The target is the bacterial ribonuclease VapC, whose residues carry no prefix: MKHLLDTHVAVWWLTDDRRLTRAHARVLERAERSGTPVGLSAISLWEIAKLVERRRIELDQTIDESLAELEAHPGFAVLPLSARIAVESTRLGARFPSDPVDQIIAATARCHALTLLTVDERIIESGAVAVG

The starting antibody Fv, numbered sequentially along its heavy (H:) and light (L:) chains, is: VH: EVQLQESGPSLVKPSQTLSLTCSVTGDSISSDAWSWIRKFPGNKLEYMGYIKEDGSTSYHPSLKSRISITRDTSKNQYYLQLNSVTTEDTATYYCASEYKMVWGAGTTVTVSS VL: DIVLTQSPATLSVTPGDSVSLSCRASQSVDTFLHWYQQKSHESPRLLIKYASQLDSGIPSRFSGSGSGTDFTLSINSVETEDFGMYFCQQSKDAPLTFGGGTKLEIK

Here is the predicted structure of the unmutated complex.
Amino acid sequence: MKHLLDTHVAVWWLTDDRRLTRAHARVLERAERSGTPVGLSAISLWEIAKLVERRRIELDQTIDESLAELEAHPGFAVLPLSARIAVESTRLGARFPSDPVDQIIAATARCHALTLLTVDERIIESGAVAVG
Amino acid sequence: EVQLQESGPSLVKPSQTLSLTCSVTGDSISSDAWSWIRKFPGNKLEYMGYIKEDGSTSYHPSLKSRISITRDTSKNQYYLQLNSVTTEDTATYYCASEYKMVWGAGTTVTVSS
Amino acid sequence: DIVLTQSPATLSVTPGDSVSLSCRASQSVDTFLHWYQQKSHESPRLLIKYASQLDSGIPSRFSGSGSGTDFTLSINSVETEDFGMYFCQQSKDAPLTFGGGTKLEIK
């Protein structure tokens, strides 16, 4: 496992959204062909549920079915929050964005030595996590 | 391209409040964190504090009782208030973006009776 | 507060020389260390971010290295426009702090 998805990249891949960049699509296609799962933080499952609740995304299935399917999907490895990740989320530097979901995702990537797939320029510019 | 411009008085009397404005162009004030930094005579730099995109602030402990940083997103401006100034507050004051690490031109403030 | 100690305080060189400026942190700042240049009557200009990343538009003769507590800014073949003050800054922990500066001057 070499990559971790931020929540929006994961949603764009699952829904075949045009906002998925060609560079990220190539990484994900390569991982799929090699049988290497991509990481997803458990906090992203919660964030997807919140996006559906707020009607920011629409899914073909219920949120229950969609998240169960995502957890069971062999292309993903859902990574839980841990004490180590929680502590690391407070050590991303004073300039890291204040959103706690972003902090947990970046800390998950750091603790697992993963490259984060994101388009968020604030996270990219923070220097706190390897980005792809 | 983001640009920052400081404005305010060049002379303030001791015990008064120093009030400075930073006007931001080329970016939304909501998309970054914004700081105030000052340079004393003798080339010493002090990071005074910042305001993040969620409105939360962090201040230098030595200034915590006298400093306030606020913003007005409708004017695309943010502000420094420094209360109860003394001659030791004489400095060049800079505003800066934190994520892009771009600085304004600076404004020199003298505290003198 | 994380104290940054810059050395030397002044560095006198001839154009064409290569130089190294030191910044040492009182505790680890990981890679959250940045280098600024300030010339007389100008605002500080970012040179290097996150220890080693050259900022856009900065000449390639500038480079940064280090992590943790020991950091170096290197200038390969100093040019006349490079004379001025150099500051390091840490962004690991609040309060954010600067070094005392190194003055680069013509010999």

All structures and binding outcomes described here come from computation, not measurement.

## Variant 1: L:F32L and L:Q89E

In the starting design, the first incumbent, L:F32 of CDR-L1 rests against L92, G93 and A128, while L:Q89 of CDR-L3 hydrogen-bonds to R95. Changing both leaves predicted binding essentially unchanged, and the incumbent stays. The leucine only grazes the target, whereas the glutamate forms a salt bridge with R95. Better charge pairing may offset poorer packing.

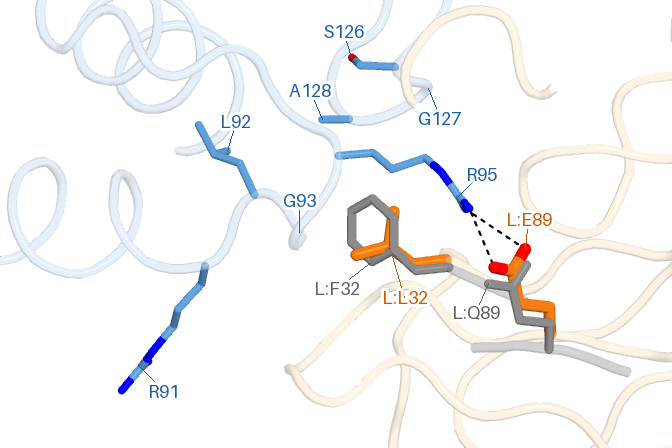
L:F32L and L:Q89E near L92, G93, R95 and A128, with old side chains gray, new ones orange and target residues blue. In every panel, a dashed line is a polar contact in that particular model; the discussion ignores those that don't recur across predictions.

## Variant 2: L:F32L and L:K92E

The same leucine now accompanies a charge reversal at L:K92, a CDR-L3 residue whose backbone hydrogen-bonds to that of A94. The variant underperforms severely in silico and is discarded. It has no reliable bound structure. The glutamate is suspect, since the leucine was tolerated before, but that was alongside a possibly compensating change.

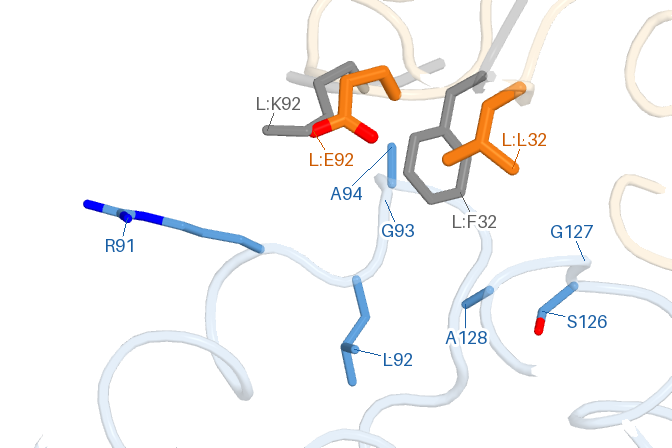
L:F32L and L:K92E beside R91, L92, G93 and A94.

## Variant 3: H:E98Y and L:K92L

H:E98 in CDR-H3 holds R95 through packing, a salt bridge and a backbone hydrogen bond. Replacing it together with L:K92, the backbone partner of A94, gives a large predicted loss. The model cannot place this variant with confidence. Tyrosine cannot keep the salt bridge, but either change could be responsible.

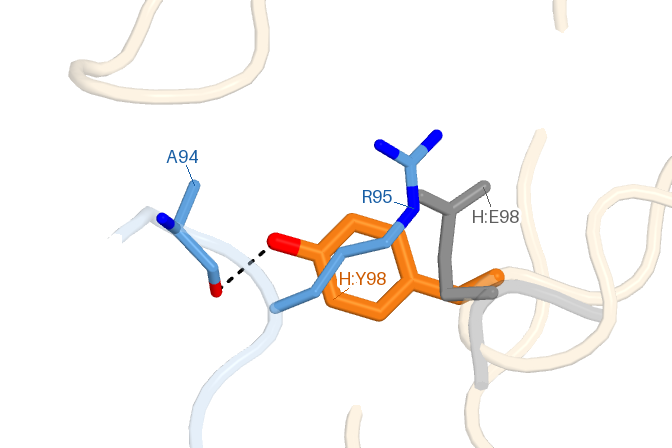
H:E98Y beside A94 and R95.

## Variant 4: L:F32L and L:S91Y

L:S91 in CDR-L3 lies against R95 and pairs backbone to backbone with A94. Tyrosine here, with leucine replacing the L:F32 ring over L92 and G93, is predicted to diminish binding sharply. No dependable complex emerges. Where main chains approach so closely, there may be no room for a ring.

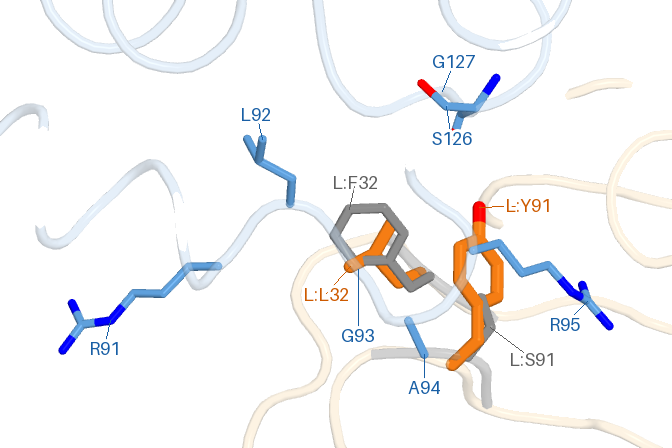
L:F32L and L:S91Y, laid onto the incumbent's pose, near G93, A94 and R95.

## Variant 5: H:D54S and L:S91F

H:D54 in CDR-H2 hydrogen-bonds to S98 and becomes serine, while L:S91, beside A94 and R95, becomes phenylalanine. This pair is predicted to bind far worse, with an uncertain binding mode. A similar result from another aromatic at L:91 supports crowding, although the H:54 change may contribute.

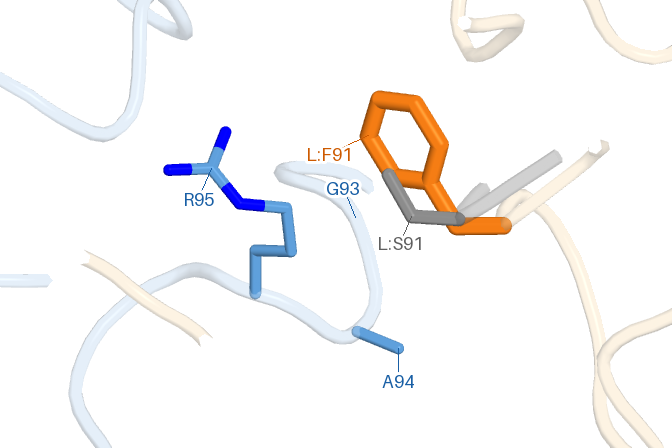
L:S91F beside G93, A94 and R95.

## Variant 6: H:E53T and L:F32W

H:E53 in CDR-H2 forms a salt bridge with R122 and hydrogen-bonds to the side chain and backbone of S98. It is shortened to threonine as L:F32, over L92, G93 and A128, grows to tryptophan. The predicted loss is large, and no trustworthy pose results. Threonine lacks glutamate's charge and reach, and tryptophan may be too broad for its site.

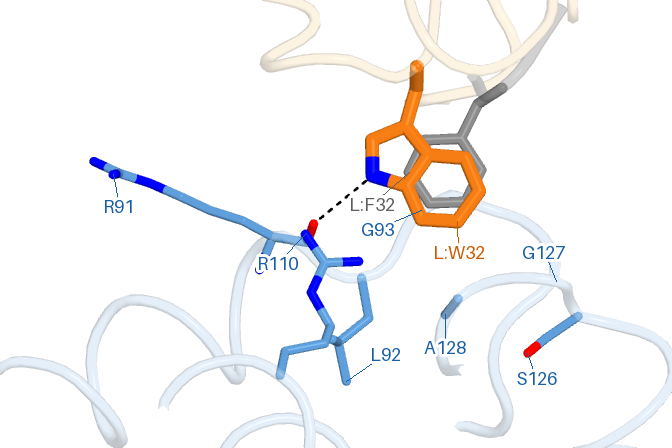
L:F32W near L92, G93, G127 and A128.

## Variant 7: H:Y99R and L:Y50M

H:Y99 in CDR-H3 packs against R95 and R122. L:Y50 in CDR-L2 covers S126 and G127 and hydrogen-bonds to the backbones of E125 and S126. Replacing both makes little difference in silico, so the incumbent remains.

The arginine keeps contact with R122 and forms a salt bridge with E125, while the methionine packs only on G127. E125 also gains a salt bridge from H:K100 and a backbone hydrogen bond from L:K49, but H:E53 and H:D54 lose their bonds to the S98 side chain. Gains on one side of the site seem to cancel losses on the other.

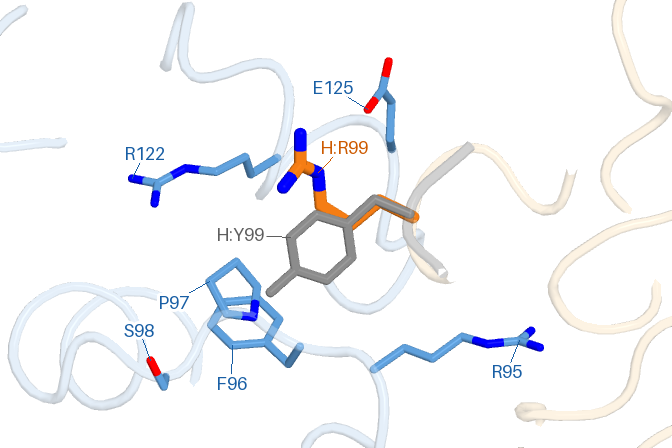
H:Y99R among R95, P97, R122 and E125.

## Variant 8: H:E98F and H:K100H

Both changes fall in CDR-H3, where H:E98 is salt-bridged to R95 and H:K100 has no stable target contact. The variant is predicted to bind more tightly and becomes the incumbent.

The phenylalanine packs against A94 and R95 and keeps the backbone hydrogen bond to R95. The histidine hydrogen-bonds to E125, while H:D54 loses its bond to S98. The salt bridge at H:98 thus appears dispensable, perhaps because arginine also offers a long aliphatic stem for nonpolar packing. Either change could supply the gain.

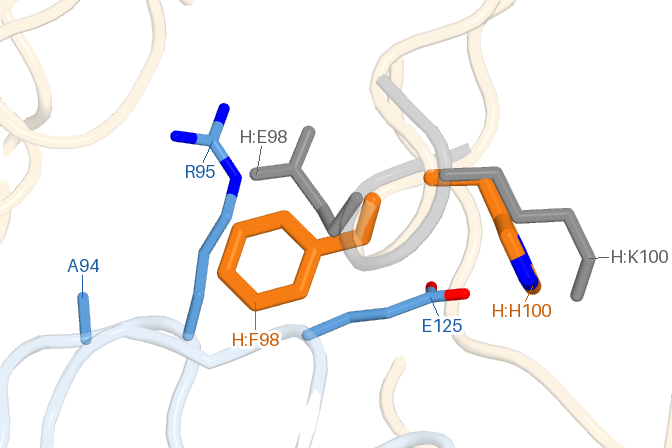
H:E98F and H:K100H with A94, R95 and E125.

## Variant 9: L:F32L and L:Y50W

In the new incumbent, L:Y50 lies along E125, S126 and G127 and bonds to the S126 backbone, while L:F32 still covers L92, G93 and A128. Enlarging the former and shrinking the latter is predicted to weaken binding greatly. With no convincing complex to inspect, the cause is uncertain, though tryptophan may fit poorly against this helix end.

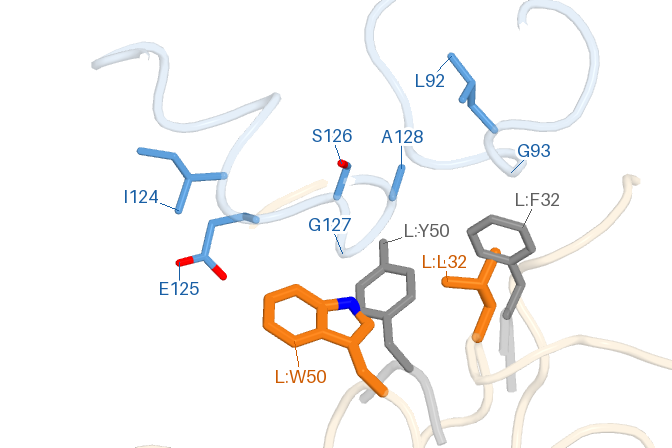
L:Y50W and L:F32L near L92, G93, E125, S126 and G127.

## Variant 10: H:Y99M and L:F32M

Methionine replaces both H:Y99, which packs against R95, P97 and R122, and L:F32, which meets L92, G93 and A128. The variant underperforms the incumbent in silico and is dropped.

H:M99 retains R122 and makes a backbone hydrogen bond to R95 but gives up P97, and L:M32 no longer reaches A128. Although L:Y50 gains a bond to R95, L:H34 loses one, and H:K52 releases the backbones of A94 and F96. Flexible chains probably support this target loop less well than flat rings.

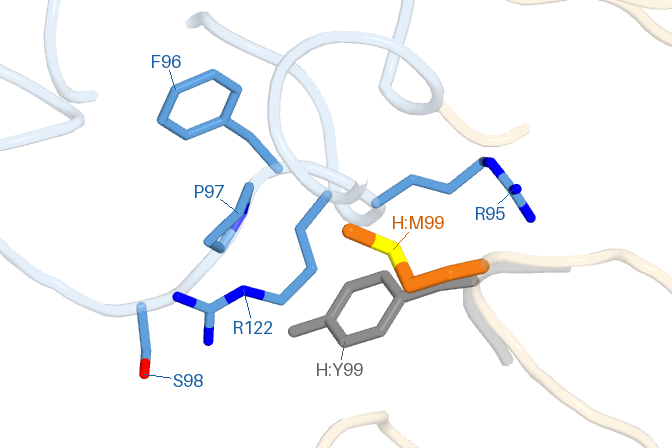
H:Y99M among R95, F96, P97 and R122.

## Variant 11: H:D54P and H:Y99H

H:D54, now only brushing S98, becomes proline, and H:Y99, against R95, P97 and R122, becomes histidine. A large predicted loss follows, without a credible bound arrangement. Proline could distort CDR-H2 next to H:E53, and histidine offers a smaller, more polar packing surface than tyrosine.

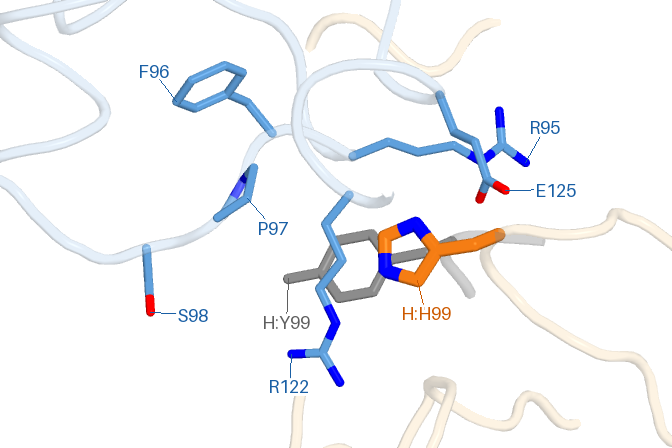
H:Y99H near R95, P97, R122 and E125.

## Variant 12: L:Y50I

This single change removes the tyrosine that spans E125 to G127 and hydrogen-bonds to the S126 backbone. It is predicted to boost binding and is carried forward. Isoleucine packs against S126 and G127 with no hydrogen bond, so neither the ring nor its hydroxyl seems necessary. A compact, branched side chain may sit more comfortably here, although the contacts alone do not explain the gain.

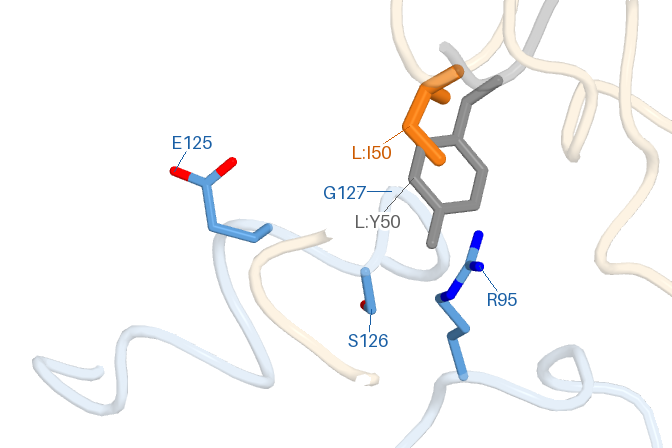
L:Y50I near R95, E125, S126 and G127.

## Variant 13: H:D32N and L:K49R

H:D32 in CDR-H1 has no persistent target contact, whereas the framework residue L:K49 forms a salt bridge with E125. The variant outperforms the incumbent in silico and replaces it.

The asparagine only skims R122, and the arginine only skims E125. The hydrogen bond from H:H100 to E125, absent in the preceding incumbent, returns. The benefit may therefore be indirect, and it cannot be assigned to either change.

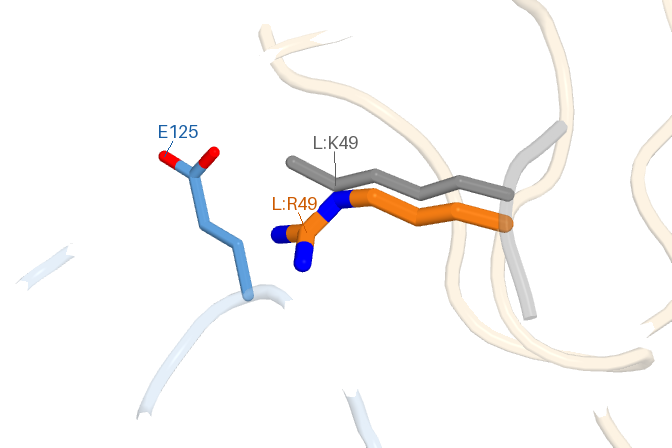
L:K49R beside E125.

## Variant 14: H:F98E and L:R49K

Two starting residues return, displacing H:F98 from A94 and R95 and L:R49 from its slight contact with E125. The result is predicted to bind more weakly, and the incumbent stands.

Salt bridges to R95 and E125 both re-form. However, H:98 loses its packing on A94 and its backbone bond to R95, and the hydrogen bonds from H:Y47 to R95 and from H:H100 to E125 disappear. The restored charge pairs seem not to repay these losses, perhaps because burying charges carries a desolvation cost.

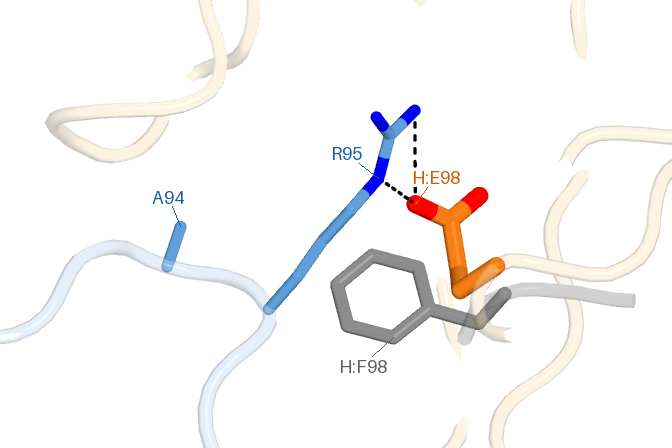
H:F98E beside A94 and R95.

## Variant 15: H:S31G and L:S91L

H:S31 in CDR-H1 lightly touches R122, and L:S91 still adjoins A94 and R95. With glycine and leucine in their places, the design is predicted to bind much worse, and its pose is unresolved. Crowding at L:91 again fits, now with an aliphatic side chain, though glycine could also loosen CDR-H1.

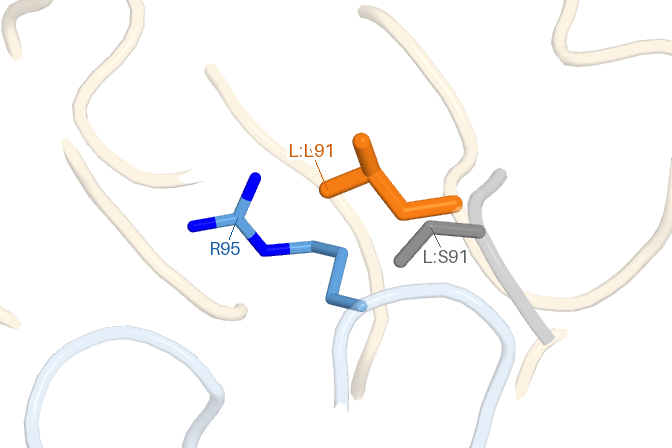
L:S91L beside R95.

## Variant 16: H:A33G and H:F98L

H:A33 in CDR-H1 makes no lasting target contact, while H:F98 packs on A94 and R95 and bonds to R95 through its backbone. Trimming both yields a predicted gain and a new incumbent.

The glycine remains out of contact, and the leucine keeps both interactions with R95. H:Y99 adds a backbone hydrogen bond to R95 and packing on F96, and H:D54 settles against S98. Meanwhile H:Y47, L:H34 and L:Q89 lose their bonds to R95. The smaller residues may together let the target loop reseat against the heavy chain.

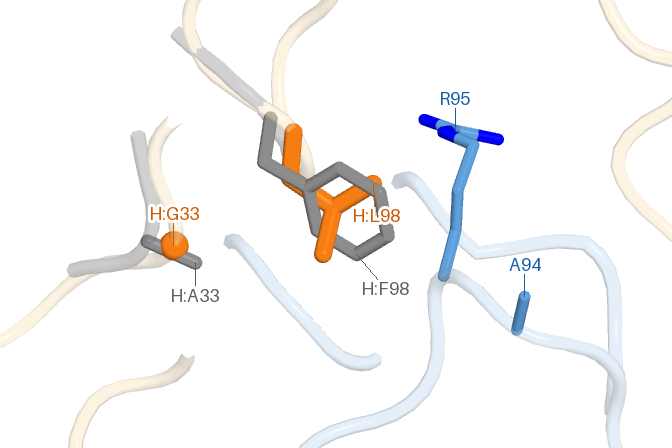
H:F98L and H:A33G with A94 and R95.

## Variant 17: H:E53T and L:H34Y

H:E53 still links S98 and R122, while L:H34 in CDR-L1 now scarcely reaches R95. Changing both is predicted to diminish binding severely, and the incumbent is kept. No bound structure can be trusted. H:E53T has accompanied a large loss with different partners, which implicates the missing glutamate, although tyrosine could also crowd R95.

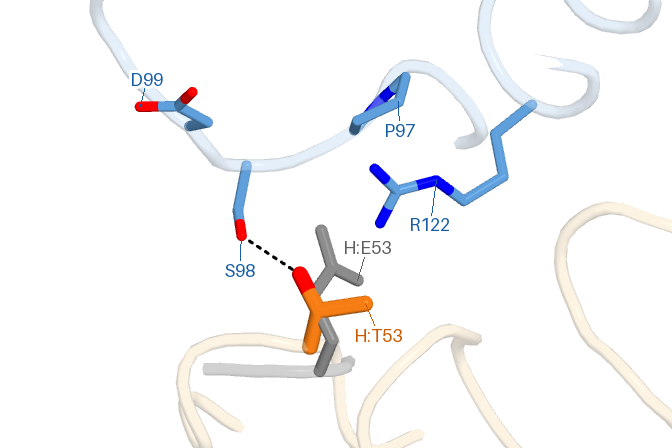
H:E53T near P97, S98, D99 and R122.

## What the predictions favor

The best design is variant 16, which carries H:D32N, H:A33G, H:E98L, H:K100H, L:K49R and L:Y50I. It has a confidently modelled interface and is predicted to bind far better than the starting Fv.

Its sequence is: VH: EVQLQESGPSLVKPSQTLSLTCSVTGDSISSNGWSWIRKFPGNKLEYMGYIKEDGSTSYHPSLKSRISITRDTSKNQYYLQLNSVTTEDTATYYCASLYHMVWGAGTTVTVSS VL: DIVLTQSPATLSVTPGDSVSLSCRASQSVDTFLHWYQQKSHESPRLLIRIASQLDSGIPSRFSGSGSGTDFTLSINSVETEDFGMYFCQQSKDAPLTFGGGTKLEIK

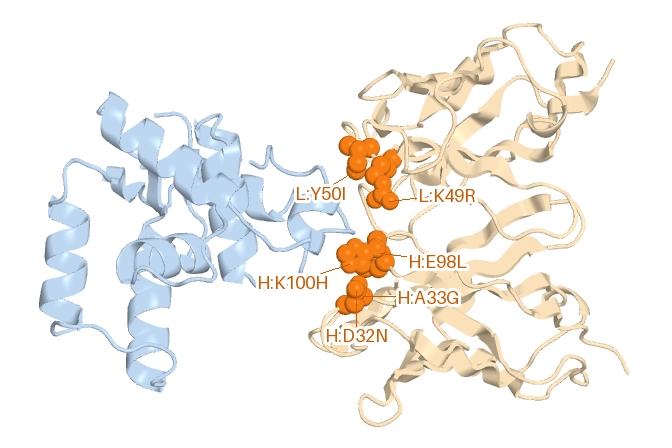
The final complex, with the target pale blue, the binder pale orange and side chains that differ from the start shown as orange spheres.

The predictions favor a binder that grips the target loop from R91 to S98 largely by its backbone, using H:K52, H:E53, L:S91 and L:K92, and surrounds R95 with packing from H:L98, H:Y99 and H:M101. H:98 appears to suit leucine or phenylalanine better than glutamate. Tyrosine at H:99 spans R95, F96, P97 and R122, and phenylalanine at L:32 covers L92, G93 and A128; no variant replacing either brings a predicted gain.

Along the neighboring helix, the models favor glutamate at H:53 for R122, histidine at H:100 for E125, and compact isoleucine at L:50 beside G127. L:R49 forms a salt bridge with E125 in the final model, though it also lies near the like-charged R95.

The predictions argue against bulk at L:91, replacing L:K92 or H:E53, tryptophan at L:32 or L:50, and restoring salt bridges at the expense of close packing. Because only L:Y50I was tested alone, the other preferences remain inferences from paired changes.